# Reading an Antibody Interface, One Edit at a Time

An exposed phenylalanine sits in a target loop between an aspartate and a glutamate, a greasy ring flanked by negative charge. Nearby strands add lysines, an arginine and more hydrophobic side chains. The target is a DUF4430 domain-containing protein from Entelegynae, a group of spiders, and the binder is an antibody Fv. Every structure and effect here is computed, the effects resting on how a structure prediction model scores the interface; none is measured.

Target: MRVQYSLNIGDEKDIVHTIFLRVPGNITVFEVMQLAQDADAKYKFQGKKMREQLLIYDIAGITNDFEDGKFWLLYVGKDAESMRYTNESPDKIALQDGTHIVMWYKKAHI

Starting antibody, heavy-chain and light-chain variable domains: VH: EVKLEESGGGLVQPGGSMKLSCVASRFFSKQPFFNWVRQSPEKGLEWVAQIMVTPYSVATHYAESVKGRFTISRDDSKSSVYLQMNNLRAEDTGIYYCTGTHYDNWGQGTLVTVSA VL: DIVMTQAAPSVPVTPGESVSISCRSSKSLDEKYEDLSLYWFLQRPGQSPQLLIYRISKRFSGVPDRFSGSGSGTAFTLRISRVEAEDVGVYYCMQDDDDTATFGAGTKLELK

Predicted complex (target, then binder):
Amino acid sequence: MRVQYSLNIGDEKDIVHTIFLRVPGNITVFEVMQLAQDADAKYKFQGKKMREQLLIYDIAGITNDFEDGKFWLLYVGKDAESMRYTNESPDKIALQDGTHIVMWYKKAHI
Amino acid sequence: EVKLEESGGGLVQPGGSMKLSCVASRFFSKQPFFNWVRQSPEKGLEWVAQIMVTPYSVATHYAESVKGRFTISRDDSKSSVYLQMNNLRAEDTGIYYCTGTHYDNWGQGTLVTVSA
Amino acid sequence: DIVMTQAAPSVPVTPGESVSISCRSSKSLDEKYEDLSLYWFLQRPGQSPQLLIYRISKRFSGVPDRFSGSGSGTAFTLRISRVEAEDVGVYYCMQDDDDTATFGAGTKLELK
């Protein structure tokens, strides 16, 4: 299964990093993130597993900042036009061949 | 890195109440989690409570031994985390530490003694 | 709650030796999450605990590379190569899982 995983940093995508992965079938966004960080340290992340959700709060040394309202937000889709924000836990989002995953550090409402 | 200082400990009677404070002098808004951890000779280190911020909510979690009696809270304007402790018992005696995310930074601790 | 067991209450060591400190959990963690949940701490006499290892094997900033962590399932190990006098203190493992956290009872490292 082929997936694309990108980090977008800044409201205007000031910095964009992309990795292409060939992964096993029937895996989640979280497992893609784990494979990505093992392949390239740029994708290193910190997460907290809770009973009902998995929170990703730091990627590439960039931490959620609740005073500035900046958070890592998850988008999933087949291409740029189909990218949709989701608040679903990354460990519960199953993927299909050709899926694009974006973690985007930007201002958000909370 | 975050720098933490606990305060508010002291002597209290069983059944009494006490409020602990933890002030973060830097980087409060970059701490997704704060924890209270206590230490006693009988139980060693014991995690007590956690407060966290997500894009959607503020969530709290408690050790079973303190659930219903303790409340963790935060005040962003004062860069502070609190632990309200009610109906205190002798087994709540110990040094209470505030910690940051990943338990990476610890304050010096504040002593709570629950004794008749 | 998970129980974290450190079977050895103390370990005597000569400076320059290597030592391993063991920690066991009362249940096996889901393999895909376990590396998010396991920590090692050192508490030197008269000091607050300090983080050494997170995510089973990742050294915290400023921790010397003579400290290493490993393990999976229910069995975890902290290894200290070439022990120095400053390494004296109590070592704790901790698991943070499913909204709670649990420490082991600690293992005291003592110079012979």

Numbering runs sequentially along each chain. The distinctive ring is target Phe66, between Asp65 and Glu67. At the start, heavy-chain CDR-H1 meets this loop, CDR-H2 reaches target Met50, Leu55 and Phe71, and light-chain aspartates face target Lys48, Lys49 and Arg51. Each mutant is compared with the parent sequence, meaning the best design so far.

## 1. Heavy-chain Thr54Ser

Heavy-chain Thr54, in CDR-H2, packs against target Leu55. Is the Thr54Ser mutant predicted to retain less affinity for the target than the parent sequence?

No, it is predicted to retain about the same, and the parent sequence stands. Ser54 still packs against Leu55, though a few contacts elsewhere disappear. Both residues are small and carry a hydroxyl, which probably makes them interchangeable here.

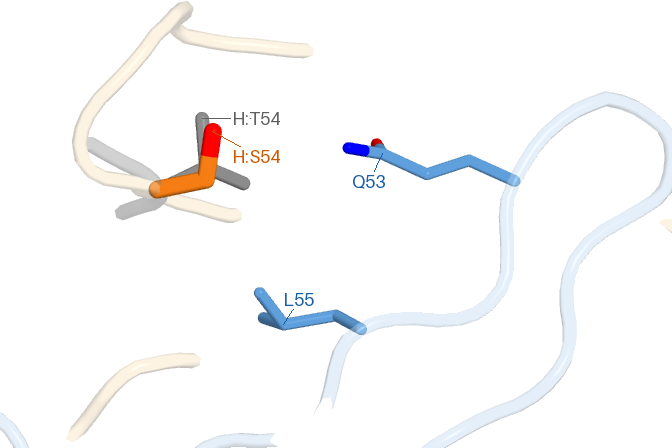
Heavy-chain Thr54Ser near target Gln53 and Leu55, with the old side chain gray, the new one orange and the target's residues blue. Dashes in these pictures mark polar contacts in a single prediction; the text follows the consensus of the predictions, so the two can differ.

## 2. Light-chain Tyr54Thr

Light-chain Tyr54 is a framework residue that only grazes target Gln46. Is the Tyr54Thr mutant predicted to be a stronger binder than the parent sequence?

No, the two are predicted to be about equivalent, so the parent sequence is unchanged. Thr54 has no steady contact with the target. The tyrosine probably contributes little in this pose, leaving little to lose.

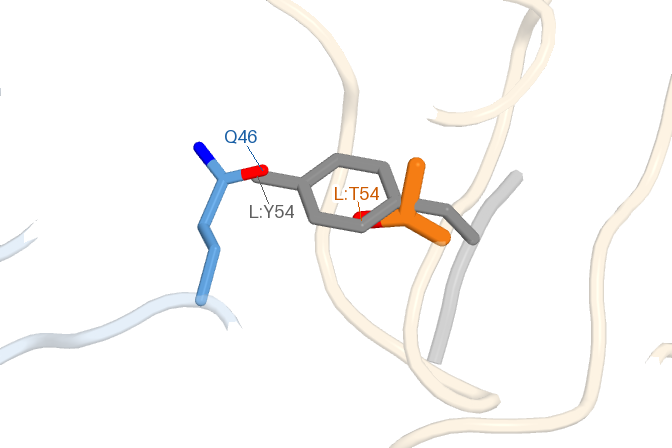
Light-chain Tyr54Thr near target Gln46.

## 3. Heavy-chain Met52Ile

Heavy-chain Met52, in CDR-H2, packs against target Met50 on a strand. Is the Met52Ile mutant predicted to be a poorer binder than the parent sequence?

No, it is predicted to be a better one, and Ile52 joins the parent sequence. Ile52 packs against the same Met50. Both side chains are hydrophobic and suit this greasy patch, but the contacts alone do not explain the gain.

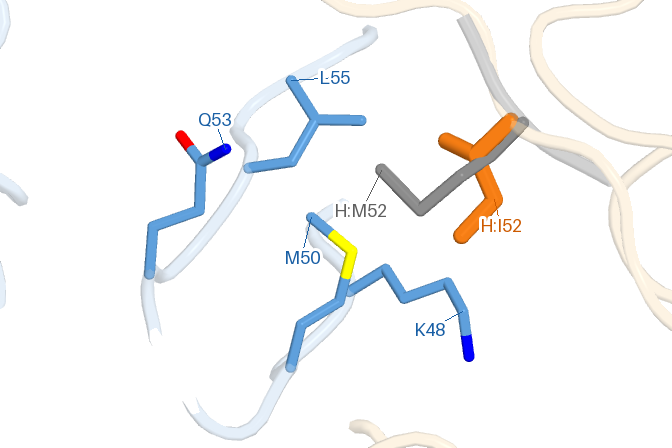
Heavy-chain Met52Ile near target Lys48, Met50, Gln53 and Leu55.

## 4. Light-chain Asp97Tyr

Light-chain Asp97, in CDR-L3, makes only marginal contact with target Lys49. Does the Asp97Tyr mutant retain less predicted affinity than the parent sequence?

No, it is expected to retain about the same, and Asp97 stays. Tyr97 packs against Lys49. Its neighbor Asp98 loses a salt bridge with Lys49, but its backbone now hydrogen-bonds to Lys48 and its side chain to the backbone of target Arg51; the backbone of Asp96 also bonds to Lys48. These gains and losses may roughly cancel.

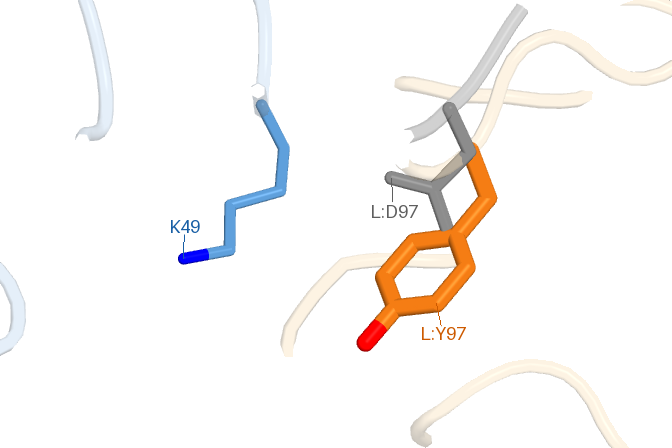
Light-chain Asp97Tyr near target Lys49.

## 5. Heavy-chain Phe28Leu

Heavy-chain Phe28, in CDR-H1, packs against target Phe66. Is the Phe28Leu mutant predicted to be a stronger binder than the parent sequence?

No, it is predicted to be weaker, and Phe28 stays. Leu28 holds no steady target contact, and neighboring Ser29 loses its hydrogen bonds to Asp65 and Phe66. Leucine is hydrophobic but smaller and not aromatic, so it probably makes a poorer partner for the Phe66 ring.

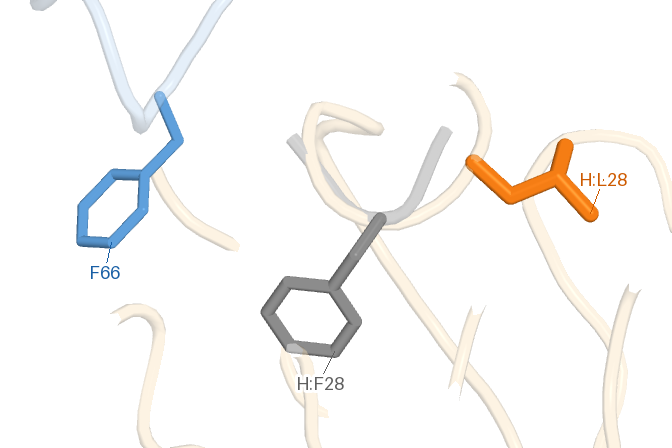
Heavy-chain Phe28Leu near target Phe66.

## 6. Heavy-chain Phe33Gln with light-chain Leu36Asn

Heavy-chain Phe33, in CDR-H1, packs against target Lys48 and Tyr57. Light-chain Leu36, in CDR-L1, packs against target Gly47. Is the double mutant predicted to be a poorer binder than the parent sequence?

Yes, it is predicted to be poorer, so neither edit is kept. Gln33 only grazes Lys48, and Asn36 has no steady contact. Phe28 and Ser29 also lose their packing on Phe66. Polar side chains probably replace hydrophobic ones badly here, but the pair cannot show which edit costs more.

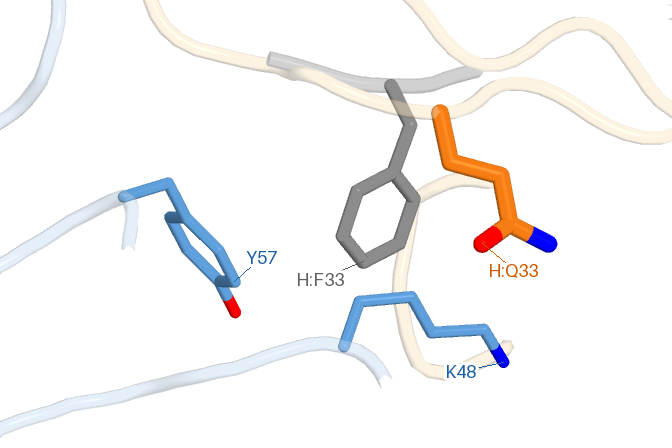
Heavy-chain Phe33Gln near target Lys48 and Tyr57.

## 7. Light-chain Leu36Ser

Now light-chain Leu36, which packs against target Gly47, changes alone. Does the Leu36Ser mutant retain less predicted affinity than the parent sequence?

Yes, it is predicted to retain less, and Leu36 stays. Ser36 has no steady target contact, and light-chain Arg55 loses its hydrogen bond to the backbone of target Phe45. Serine is probably too small and polar to do leucine's work.

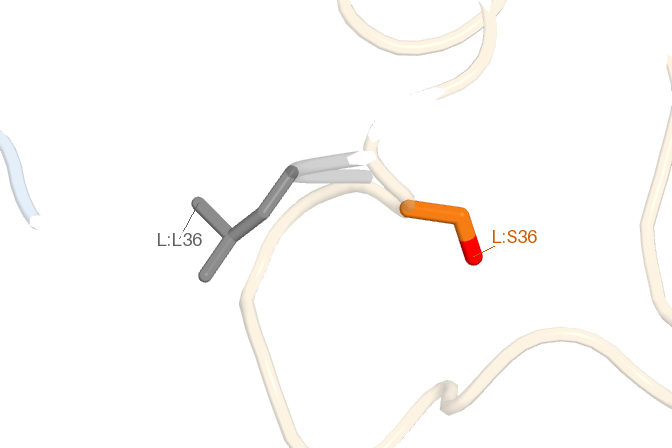
Light-chain Leu36Ser, with the old binder laid onto the new pose and no target residue close enough to be drawn.

## 8. Heavy-chain Pro32Thr

Heavy-chain Pro32, in CDR-H1, packs against target Tyr57 and Thr63. Is the Pro32Thr mutant predicted to be a stronger binder than the parent sequence?

Yes, it is predicted to be stronger, and Thr32 enters the parent sequence. Thr32 keeps Tyr57 but gives up Thr63, which heavy-chain Lys30 now contacts instead. This exchange looks nearly even, so the contacts do not clearly account for the improvement.

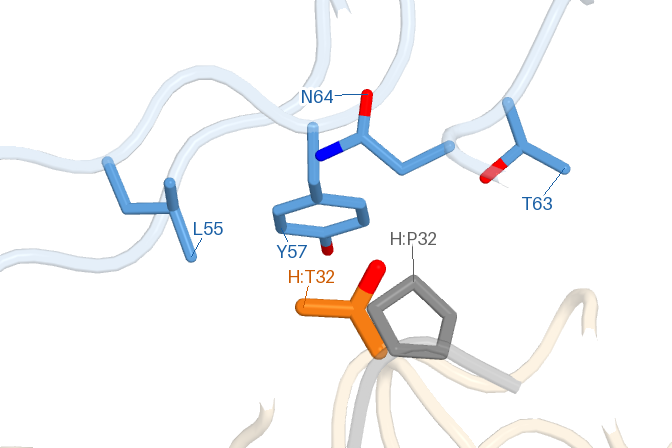
Heavy-chain Pro32Thr near target Leu55, Tyr57, Thr63 and Asn64.

## 9. Light-chain Leu36Tyr

In the updated parent sequence, light-chain Leu36 packs against target Phe30, on a helix. Is the Leu36Tyr mutant predicted to be a poorer binder than the parent sequence?

Yes, it is predicted to be poorer, and Leu36 stays. Yet Tyr36 packs against both Phe30 and Gln46, and light-chain Lys32 gains contact with Phe30. More contacts do not guarantee a better interface; tyrosine's extra bulk may be hard to accommodate here.

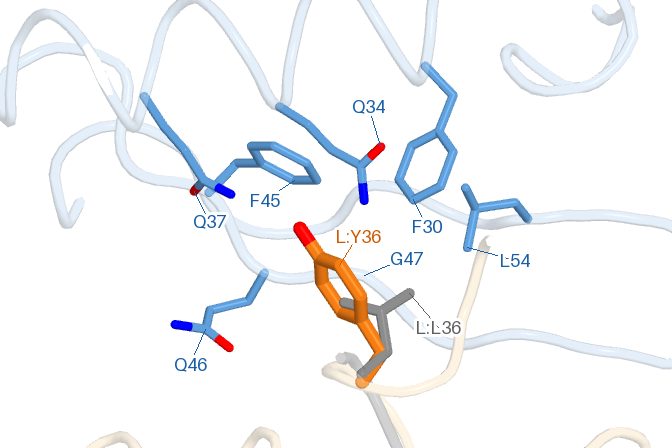
Light-chain Leu36Tyr near target Phe30, Gln34, Gln37, Phe45, Gln46, Gly47 and Leu54.

## 10. Heavy-chain Thr32Gly with light-chain Tyr54Phe

Heavy-chain Thr32 packs against target Tyr57, while light-chain Tyr54 now hydrogen-bonds to target Lys44. Does the double mutant retain less predicted affinity than the parent sequence?

Yes, far less is predicted, and both edits are dropped. Gly32 has no steady contact, Phe54 only grazes Gln46, and heavy-chain Lys30 loses its packing on Asp65. Glycine has no side chain to offer and phenylalanine lacks tyrosine's hydroxyl, so either edit could contribute; their shares remain unknown.

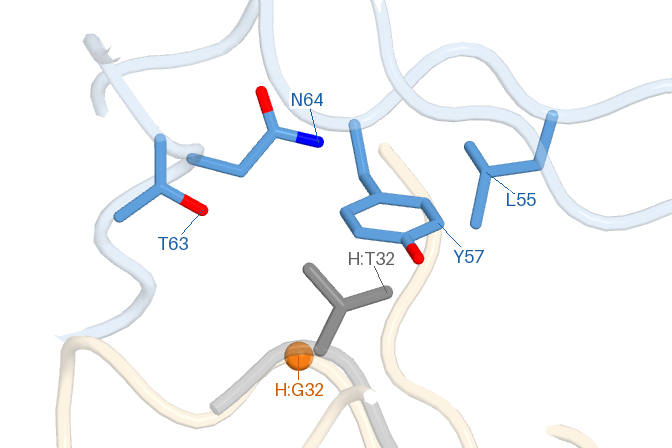
Heavy-chain Thr32Gly near target Leu55, Tyr57, Thr63 and Asn64.

## 11. Heavy-chain Thr54Ser, in the updated parent

Heavy-chain Thr54 now makes only marginal contact with target Met50, Gln53, Leu55 and Phe71. Is the Thr54Ser mutant predicted to be a stronger binder than this parent sequence?

No, it is predicted to be about equivalent, and Thr54 remains. Ser54 packs against Leu55. As in the earlier background, these similar small side chains appear interchangeable.

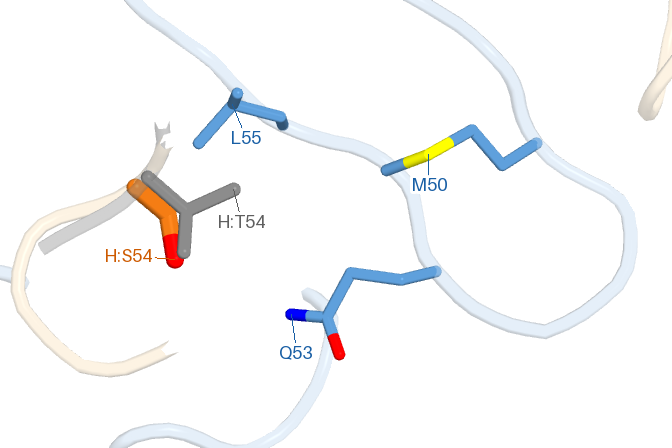
Heavy-chain Thr54Ser near target Met50, Gln53 and Leu55.

## 12. Heavy-chain Ser29Val with Thr32Ser

Heavy-chain Ser29 hydrogen-bonds to target Asp65, pairs backbone to backbone with Phe66, and packs against Phe66 and Glu67. Heavy-chain Thr32 packs against Tyr57. Is the double mutant predicted to be a poorer binder than the parent sequence?

Yes, it is predicted to be poorer, and neither edit is kept. Val29 keeps the backbone pairing but loses the hydrogen bond to Asp65, while Ser32 still packs against Tyr57. Lys30 gains a salt bridge with Asp65. Valine's nonpolar side chain may suit this acidic spot less well, though the edits are not separated.

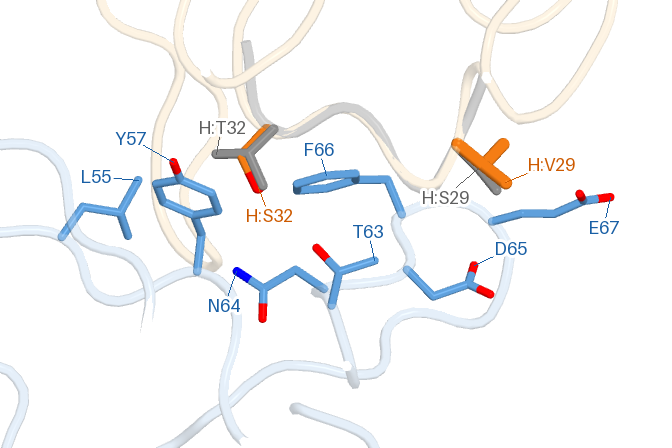
Heavy-chain Ser29Val and Thr32Ser near target Leu55, Tyr57, Thr63, Asn64, Asp65, Phe66 and Glu67.

## 13. Heavy-chain Phe28Tyr with Thr32Ala

Heavy-chain Phe28 packs against target Phe66, and heavy-chain Thr32 against target Tyr57. Does the double mutant retain less predicted affinity than the parent sequence?

No, about the same is predicted, and the parent sequence is unchanged. Tyr28 still packs against Phe66 and Ala32 against Tyr57, although Lys30 loses Thr63. Keeping an aromatic ring at position 28 may help preserve the interface.

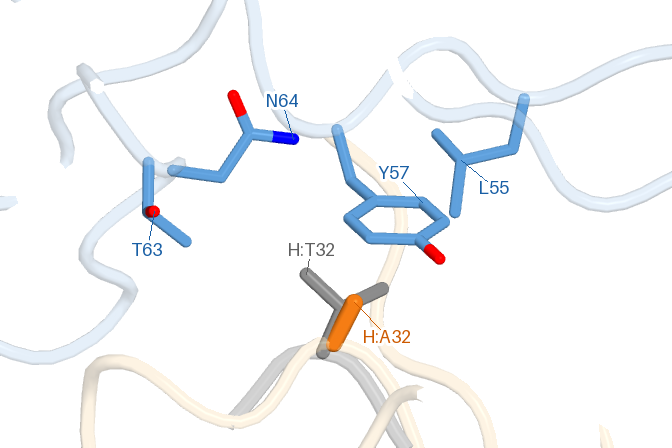
Heavy-chain Thr32Ala near target Leu55, Tyr57, Thr63 and Asn64.

## 14. Heavy-chain His102Arg with light-chain Asp97Tyr

Heavy-chain His102, in CDR-H3, hydrogen-bonds to and packs against target Gln46. Light-chain Asp97 has no steady target contact. Is the double mutant predicted to be a stronger binder than the parent sequence?

Yes, it is predicted to be stronger, and both edits are carried forward. Arg102 only grazes Gln46 and Tyr57, while Tyr97 packs against Lys49. Asp98 exchanges its salt bridge with Lys49 for one with Arg51, and Ile52 reaches Leu55. The rearranged contacts may help, but the pair does not reveal which edit matters.

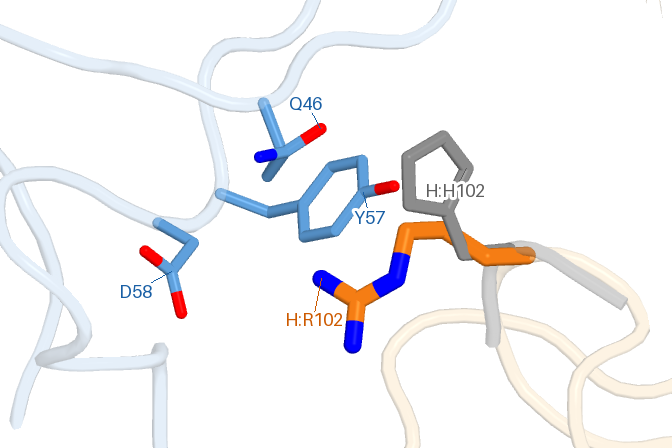
Heavy-chain His102Arg near target Gln46, Tyr57 and Asp58.

## 15. Heavy-chain Arg102Tyr

Heavy-chain Arg102 only grazes target Gln46 and Tyr57. Is the Arg102Tyr mutant predicted to be a poorer binder than the parent sequence?

Yes, it is predicted to be poorer, and Arg102 stays. Tyr102 packs against Tyr57 and hydrogen-bonds to Asp58, seemingly a richer set of contacts. Losing arginine's positive charge near Asp58 may matter, but the contacts do not settle it.

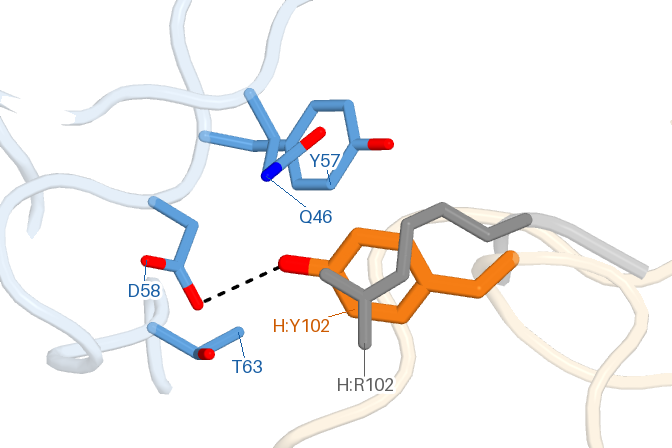
Heavy-chain Arg102Tyr near target Gln46, Tyr57, Asp58 and Thr63.

## 16. Light-chain Leu38Phe

Light-chain Leu38, in CDR-L1, has no steady target contact. Does the Leu38Phe mutant retain less predicted affinity than the parent sequence?

No, it is predicted to retain about the same, and Leu38 remains. Phe38 does not contact the target steadily either, though Ile52 loses Leu55. One hydrophobic residue replaces another away from the target, which probably explains the small effect.

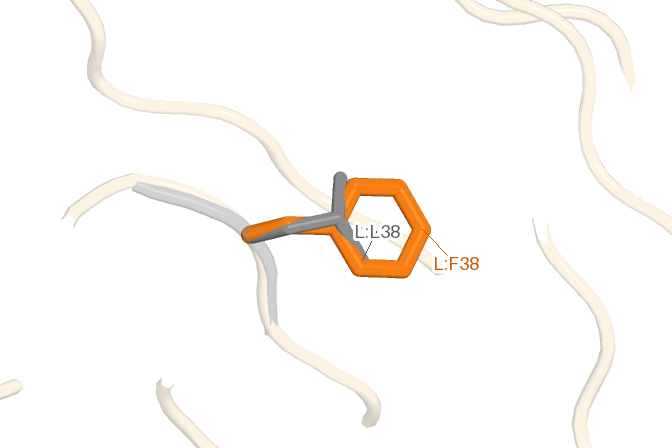
Light-chain Leu38Phe, with no target residue close enough to be drawn.

## 17. Heavy-chain Gln50Ala

Heavy-chain Gln50, in CDR-H2, only grazes target Lys48. Is the Gln50Ala mutant predicted to be a stronger binder than the parent sequence?

No, it is predicted to be about equivalent, and Gln50 stays. Ala50 has no steady contact. Light-chain Asp96 gains a salt bridge with Lys48, while Ile52 and heavy-chain His61 lose packing on Leu55 and Met50. The glutamine probably contributes little directly.

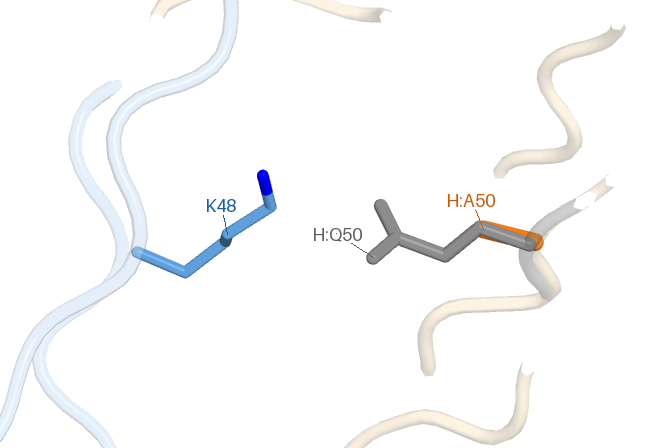
Heavy-chain Gln50Ala near target Lys48.

## What this target wants from a binder

The overall best is the mutant from trial 14, which combines heavy-chain Met52Ile, Pro32Thr and His102Arg with light-chain Asp97Tyr. It is predicted to bind far better than the start.

Final antibody: VH: EVKLEESGGGLVQPGGSMKLSCVASRFFSKQTFFNWVRQSPEKGLEWVAQIIVTPYSVATHYAESVKGRFTISRDDSKSSVYLQMNNLRAEDTGIYYCTGTRYDNWGQGTLVTVSA VL: DIVMTQAAPSVPVTPGESVSISCRSSKSLDEKYEDLSLYWFLQRPGQSPQLLIYRISKRFSGVPDRFSGSGSGTAFTLRISRVEAEDVGVYYCMQDYDDTATFGAGTKLELK

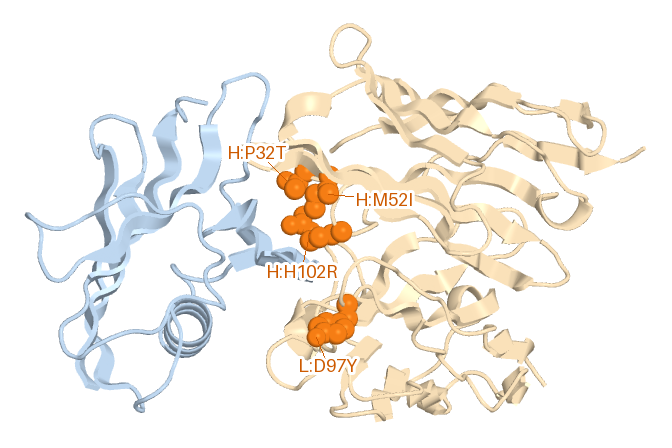
The whole final complex, with the target pale blue, the binder pale orange and the side chains that differ from the start as orange spheres.

The predictions favor an aromatic residue at heavy-chain 28 against target Phe66: leucine loses ground, while tyrosine holds up alongside Thr32Ala. Ser29 suits Asp65, and valine is doubtful, though tested only in a pair. At 32, threonine is favored over proline; alanine is tolerated in one pair, while glycine is a risk seen only in another. Phe33 looks worth keeping, on paired evidence alone.

Heavy-chain 52 favors isoleucine over methionine. At 102, arginine is favored over tyrosine, but its advantage over histidine is not separated from light-chain Asp97Tyr. Light-chain 36 wants leucine: serine and tyrosine both fall short alone, and asparagine does in a pair. The acidic light-chain residues 96, 98 and 99 match the charge of target Lys48, Lys49 and Arg51, so keeping them is sensible, though none is edited here. Heavy-chain 50 and 54 and light-chain 38 tolerate the changes tried. Above all, contacts should not simply be counted: Leu36Tyr and Arg102Tyr both add some and are still predicted to bind less well.